Engineer: The target is a DUF1104 domain-containing protein from Helicobacter: MKKILFLIGLLFGGIVYGNDKGVEEIIVQMGFDAMECTFKEMAQVKPEDDNEERKLFDIFWKRCVNEALDKISFSDRIKLNRYYEKNKERVHQKLIEGAEFYTESLINLYQIR

The starting minibinder is: SKKKIKILKKKLDEIYMSFLIEFGRLIFKLRKLLEKLQKLREEESGDDVEEEIEETEEQIDEIVEEVKKLKKKYLALVEEVKQKLIAVEQ

Backbone model:
């Protein structure tokens, strides 16, 4: 597993970490699976412009999230849904607030600066 | 009204999902640039290689600025919808 995908999973895990360790593990794994799936699909296409790129990314992301959900047991889906419904706003707020941290962490992982 | 609350909550969900898509797209572009930069730094030195490194670094800086703008934009969109929800739920 490439370090980049691991950092993406750490961002998701860090955002939801403090509330439910079992759910945290599910979200981290689902995040890795969906992002790896999406990046593999995007690597196989050459969109002509930004609009086509956005449309393709949206299609692949939605499909890859559904595929990642299908890999999760029924019991784990119930736990995830309960957690998300209770914490939905906080989870999404933390995702937006954490965007800069994730971006800088990804750059630092490559040790380019 | 219950219907108006449902519409606003659906709009908030759409804003959250739109952020994930746009942010994910920027991260995909960033990863491609970082991989390119890593490969360029493994090549033998030359004026053409150094110029391409500088151009790639500029493109990375542009992505970082786009992330800052995206964050600010989406925090404002979320706040706007949350204020409308507070007003209706009273």
């Amino acid at each position: 597993m490439k370090k980049i995908l691991f950092l993406i999973g750490l961002l998701f895990g860090g955002i939801v970490y403090g509330n439910d360790k079992g759910v945290e593990e599910i979200i981290v794994q689902m995040g890795f699976d969906a992002m790896e799936c999406t990046f593999k699909e995007m690597a196989q296409v050459k969109p002509e412009d930004d609009n086509e790129e956005r449309k393709l990314f949206d299609i692949f992301w939605k499909r890859c999230v559904n595929e990642a959900l299908d890999k999760i047991s029924f019991s784990d889906r119930i736990k995830l849904n309960r957690y998300y419904e209770k914490n939905k706003e906080r989870v999404h707020q933390k995702l937006i607030e954490g965007a800069e941290f994730y971006t800088e962490s990804l750059i630092n992982l490559y040790q380019i600066r | 009204s219950k219907k108006k609350i449902k519409i606003l909550k659906k709009k908030l969900d759409e804003i959250y999902m739109s952020f994930l898509i746009e942010f994910g797209r920027l991260i995909f572009k960033l990863r491609k640039l970082l991989e390119k930069l890593q490969k360029l730094r493994e090549e033998e030195s030359g004026d053409d290689v150094e110029e391409e490194i500088e151009e790639t670094e500029e493109q990375i800086d542009e992505i970082v600025e786009e992330v800052k703008k995206l964050k600010k934009k989406y925090l404002a969109l979320v706040e706007e919808v949350k204020q409308k929800l507070i007003a209706v739920e009273q």

Analyst: All structures and binding effects here, however plausible, are predictions rather than measurements.

Engineer: What's the verdict on the binder swap G24Y?

Analyst: Favourable: predicted binding improves. Glycine only grazes the target's F39 and F57, whereas tyrosine settles against its M35, F57, W61 and A99. The ring probably fills a hydrophobic space that glycine leaves empty. The pose shifts, and binder Y16 gains a hydrogen bond to target E89. This mutant becomes the reference, the design that further swaps build on and are compared with.

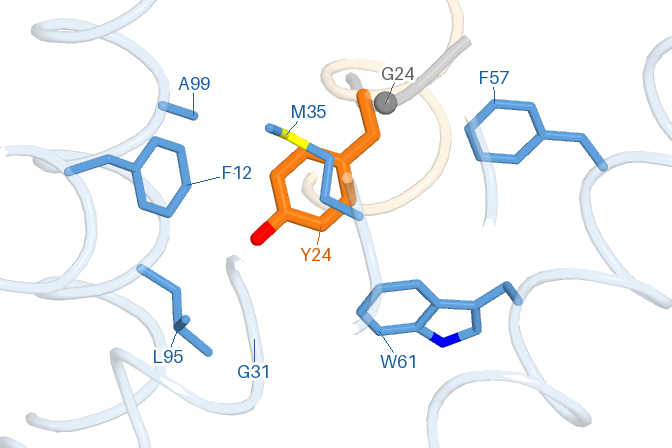
G24Y, with the old side chain gray, the new one orange, and target residues including M35, F57, W61 and A99 blue. The close-ups each come from a single predicted structure, whose polar contacts are dashed; the text follows the consensus of the predictions, so the two can differ.

Engineer: Does F19R/R25S/E57K improve binding, or is it a liability?

Analyst: Neither; it's predicted to be about neutral. Arginine at 19 still meets target I96. Serine at 25 keeps target F57 but gives up salt bridges to D50 and E53, while lysine at 57 reaches target Y110. A new bridge from binder K32 to target E53 may offset the loss. The reference stays.

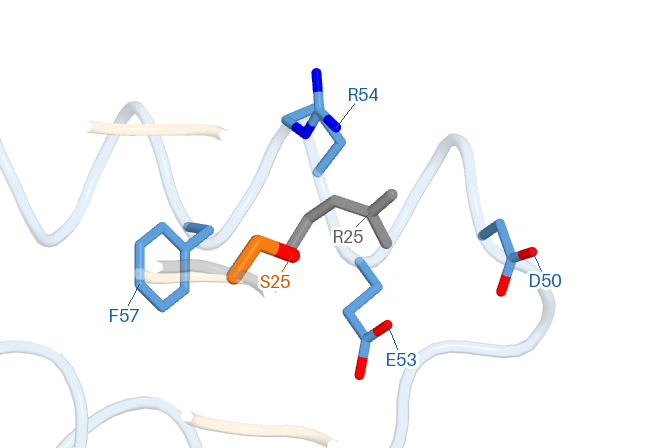
R25S beside target D50, E53, R54 and F57.

Engineer: Is L20K/I21V/R25E harmful or helpful to the complex?

Analyst: Very harmful, by prediction, and the mutant cannot be placed reliably. In the reference, L20 lies against target L95 and I96, I21 against target F57 and W61, and R25 pairs with target D50 and E53. Burying a lysine, shortening the isoleucine or facing acids with an acid could each be responsible.

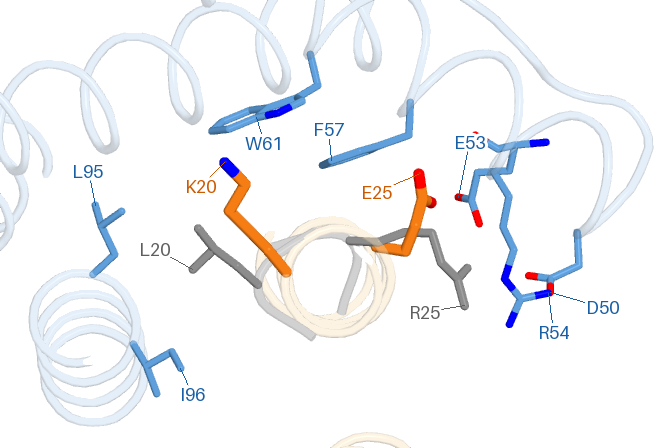
R25E and L20K laid onto the reference pose, near target D50, E53, L95 and I96.

Engineer: Does I21G/K32E/Q38K push affinity up or down?

Analyst: Down sharply, in the model. Glycine at 21 almost loses the target's F57 and W61. Position 32 has no steady partner before or after, and 38 keeps target Y110. Lost hydrophobic packing at 21 is the likeliest cause, though this mutant doesn't isolate it.

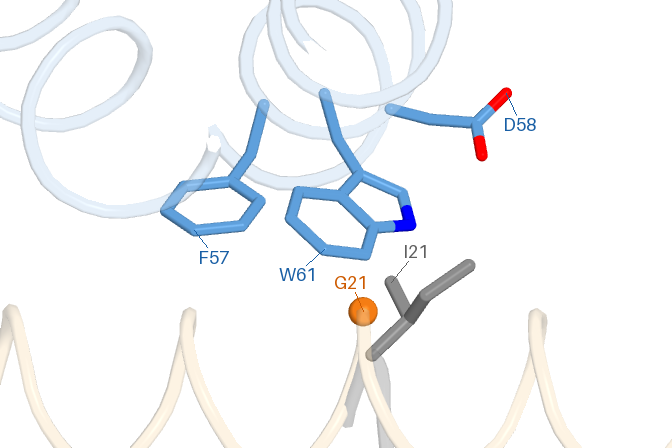
I21G with target F57, D58 and W61.

Engineer: Determine whether binding rises after E22V/E57K/I60V.

Analyst: Yes, computed binding rises. Valine at 22 drops a salt bridge to target R54, lysine at 57 loses a faint contact with target R113, and position 60 brushes target Q111 instead of I112. Elsewhere, binder L20 gains target W61, and Y16 trades its hydrogen bond to target E89 for a backbone one to H92. The swapped residues' own contacts don't explain the gain. All three carry forward into the new reference.

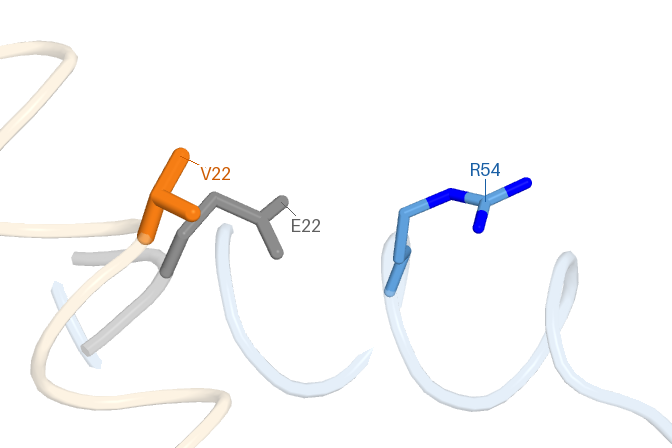
E22V next to target R54.

Engineer: What's the verdict on R25M/L37M/Y74G?

Analyst: Neutral. Predicted binding is essentially unchanged. Methionine at 25 loses the bridge that arginine now makes to target D58, but lies along E53, R54 and F57, so a charge there seems dispensable. Position 37 loses a marginal contact with target Q111, and 74 lets go of target I96. The reference stands.

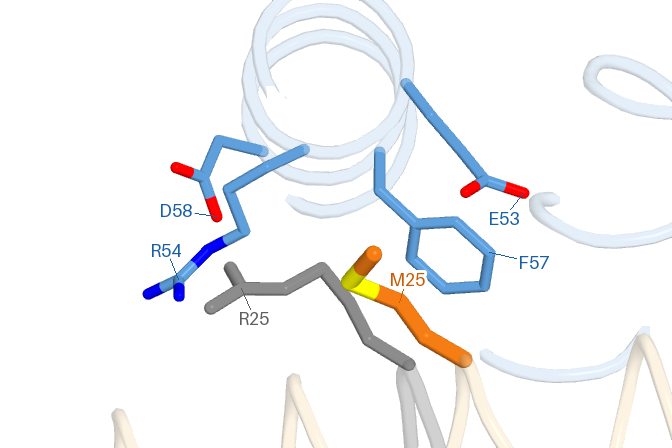
R25M among target E53, R54, F57 and D58.

Engineer: Is Y16F/Y24F/K82L an improvement or a liability?

Analyst: A serious predicted liability. Position 16 keeps target H92 but loses K88 and E89, position 24 loses target F57 and A99 while gaining L11, and leucine at 82 cannot keep the salt bridge to target E89. The pose shifts. Either missing hydroxyl, or the missing charge, could contribute.

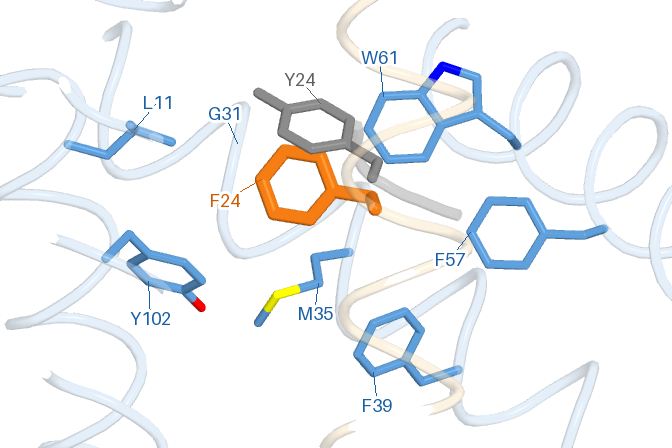
Y24F with target L11, M35, F57 and W61.

Engineer: Does Y16N/R25Y/R41H harm or help the complex?

Analyst: It harms the modelled complex greatly. Asparagine at 16 retains only target H92. Tyrosine at 25 exchanges the bridge to target D58 for a hydrogen bond to E53, and histidine at 41 still bonds to target Y110. Losing the ring at 16 may matter, as may binder L20 and I21 parting from target W61 and F57, respectively.

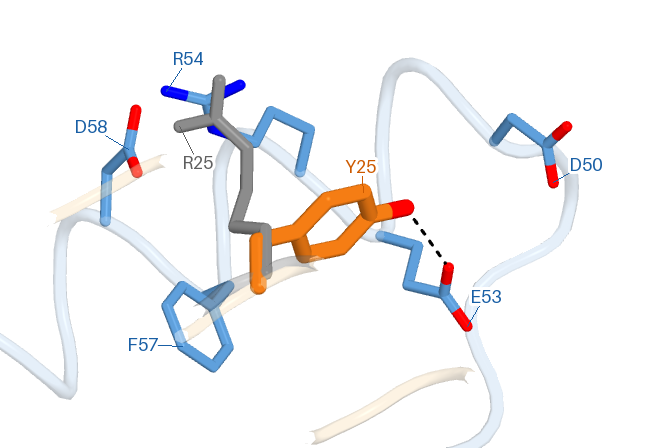
R25Y near target E53, R54, F57 and D58.

Engineer: In your opinion, does Y16L move affinity up or down?

Analyst: Far down, as predicted. Leucine touches the target's H92 and I96, but loses K88, E89 and the backbone hydrogen bond to H92, and the binder shifts. This lone swap suggests that hydrophobicity isn't enough at 16, where a long, flat ring seems to fit better.

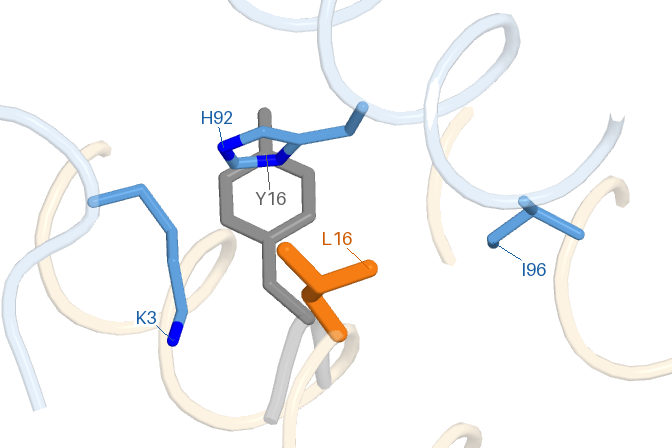
Y16L with target H92 and I96, the old binder laid onto the new pose.

Engineer: Determine whether binding rises with Y16F alone.

Analyst: No, predicted binding falls, though less than with leucine. Phenylalanine leaves the target's K88 and E89 and sits against Y84, H92 and L95 in a shifted pose. Only the hydroxyl is removed, so both it and the ring apparently help seat the helix.

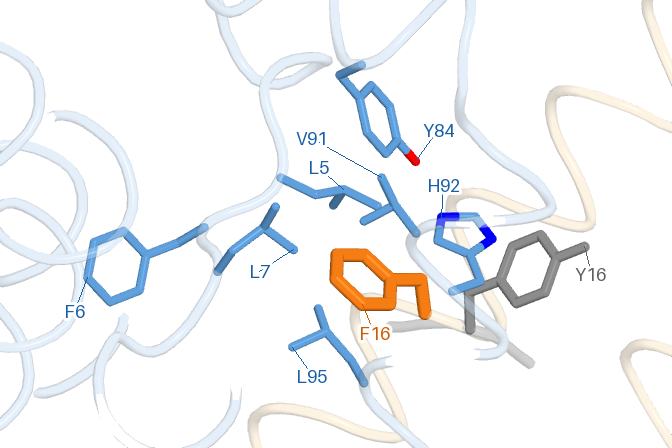
Y16F beside target Y84, H92 and L95.

Engineer: What's the verdict on D13E/K29P/R41H?

Analyst: Very unfavourable, with much weaker predicted binding and no trustworthy pose. In the reference, D13 pairs with target K88, K29 skims target E53, and R41 bonds to the backbone of target Y110. Proline inside the first helix is the natural suspect because it interrupts backbone hydrogen bonding, but the other swaps aren't cleared.

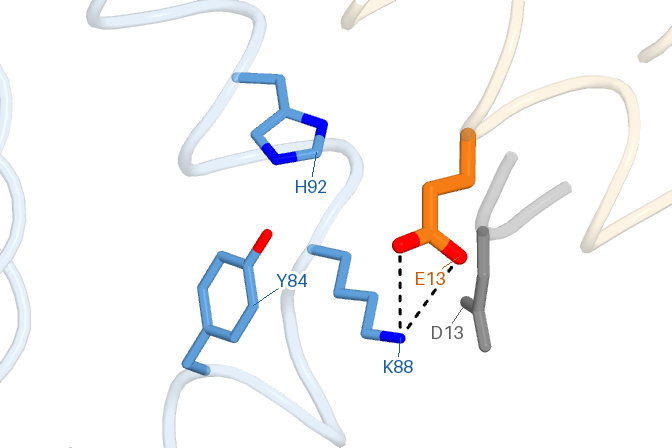
D13E with target Y84, K88 and H92.

Engineer: Does R25Q/F28Y/E35Q improve binding, or is it a liability?

Analyst: It's a liability in the model. Glutamine at 25 turns the salt bridge with target D58 into a hydrogen bond, and glutamine at 35 mostly withdraws from target Y110. Tyrosine at 28 keeps target F39, M42 and F57 and adds E53. These modest changes don't single out a cause.

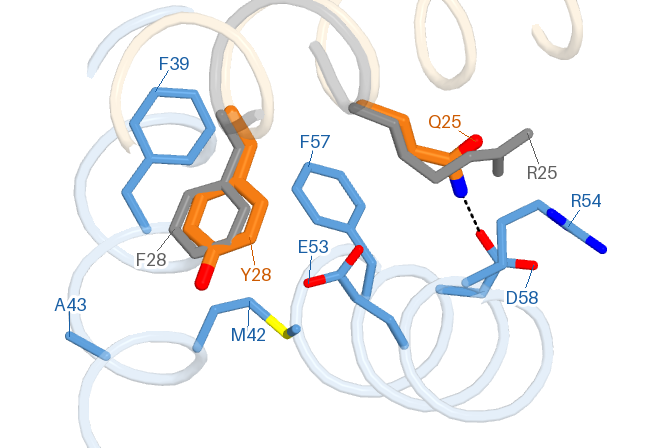
F28Y and R25Q among target F39, M42, E53, F57 and D58.

Engineer: Is F23L/K32R/E35D harmful or helpful?

Analyst: Harmful to predicted binding. Position 23 moves from target I96 to A99, arginine at 32 preserves the bridge to target E53, and aspartate at 35 hydrogen-bonds to target Y110. The cost may be indirect, since binder Y16 loses its backbone bond to target H92 and L20 loses target W61.

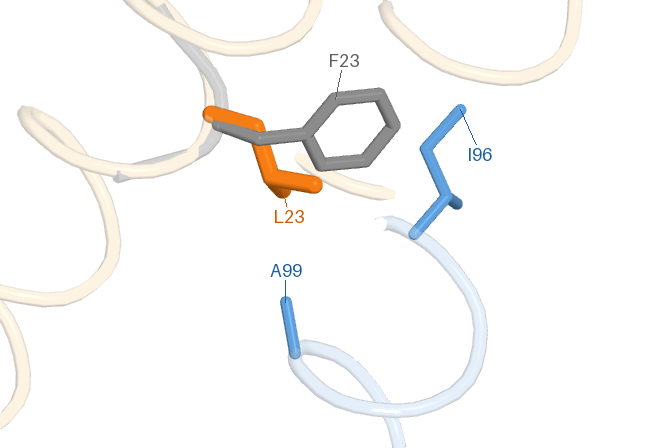
F23L near target I96 and A99.

Engineer: Which way does I21G by itself push affinity?

Analyst: Steeply down, by prediction. Isoleucine rests against the target's F57 and W61, while glycine scarcely reaches F57. Glycine removes the nonpolar surface covering those rings and may also loosen the helix. This swap could account for the earlier I21G/K32E/Q38K result on its own.

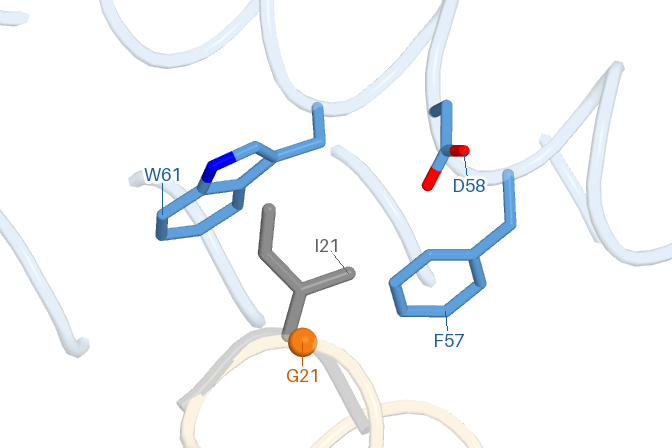
I21G facing target F57, D58 and W61.

Engineer: Determine whether binding rises after D13T.

Analyst: No, it's expected to fall. Threonine still touches target K88, but a hydrogen bond replaces the salt bridge. That suggests the negative charge is useful opposite this lysine. The reference keeps aspartate.

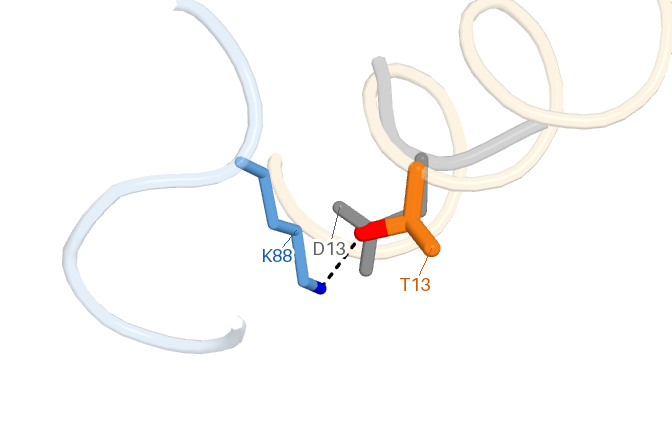
D13T beside target K88.

Engineer: What's the verdict on R25K/I27L/L34I?

Analyst: Strongly unfavourable in the prediction. Lysine at 25 bridges to target E53 instead of D58, leucine at 27 trades target F39 for T103, and isoleucine at 34 loses target I107. The pose shifts, separating binder I21 from target W61. Each swap preserves chemical class, so shape probably matters, though where is unresolved.

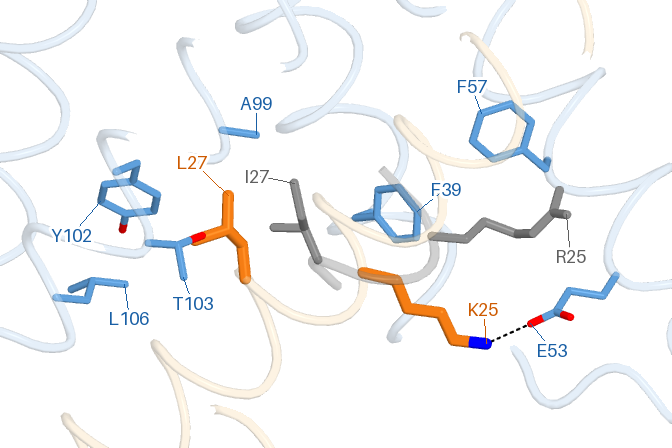
I27L and R25K with target F39, E53, A99, Y102 and T103.

Engineer: Does F28K improve binding, or is it a liability?

Analyst: It improves predicted binding. Phenylalanine lies against the target's F39, M42 and F57, whereas lysine forms a salt bridge with E53. The pose shifts, and binder Y24 now covers that hydrophobic patch. Binder Y16 leaves target K88 and E89 and loses its backbone bond to H92, but K9 gains a bridge to target E89 and hydrogen bonds to the backbone of E85 and K86. The benefit may come from this reseating as much as from the new charge. This mutant becomes the reference.

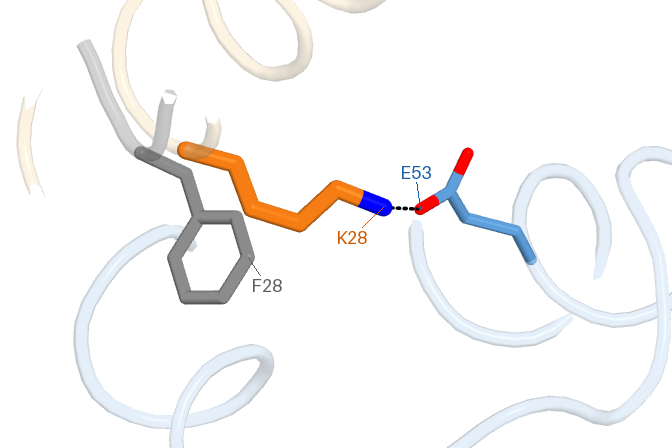
F28K with target E53, the old binder laid onto the new pose.

Engineer: Which design is best overall?

Analyst: The one carrying E22V/G24Y/F28K/E57K/I60V. It has a confidently modelled interface and is predicted to bind far better than the start: SKKKIKILKKKLDEIYMSFLIVFYRLIKKLRKLLEKLQKLREEESGDDVEEEIEETKEQVDEIVEEVKKLKKKYLALVEEVKQKLIAVEQ

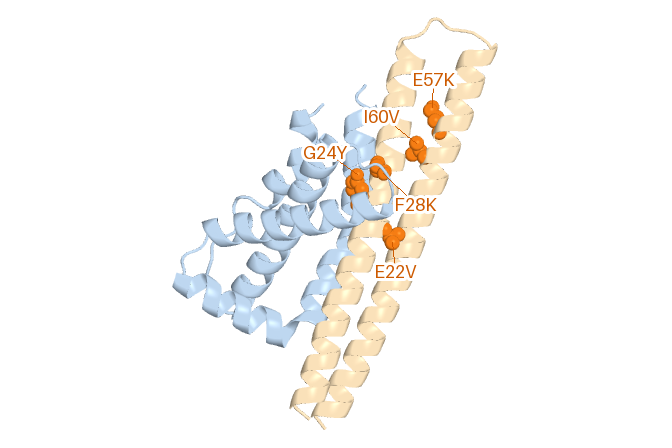
The whole final complex, with the target pale blue, the binder pale orange, and side chains that differ from the start as orange spheres.

Engineer: What does this target want from a binder?

Analyst: The predictions favour a long hydrophobic face on the first helix. Binder M17, L20, I21, F23 and Y24 cover the patch around target M35, F39, F57 and W61, and binder Y16 sits against target W61, H92, L95 and I96. Single swaps support tyrosine over phenylalanine or leucine at 16, and isoleucine at 21 and tyrosine at 24 over glycine.

Binder I27, L30 and L34 extend that face across target Y102, L106, I107 and Y110. The second helix adds K71, Y74 and L75 around target I96, although the ring at 74 appears expendable. These positions lack individual tests.

At the edges, the predictions favour complementary charges: aspartate at 13 for target K88 and lysine at 28 for target E53, with K9 also reaching target E89. Position 25 seems more tolerant, accepting serine or methionine in combined mutants.

They argue against trimming 16 or 21 and against neutralising 13. With less certainty, because the swaps come in groups, they also discourage a charge at 20, an acid at 25 and proline within the first helix.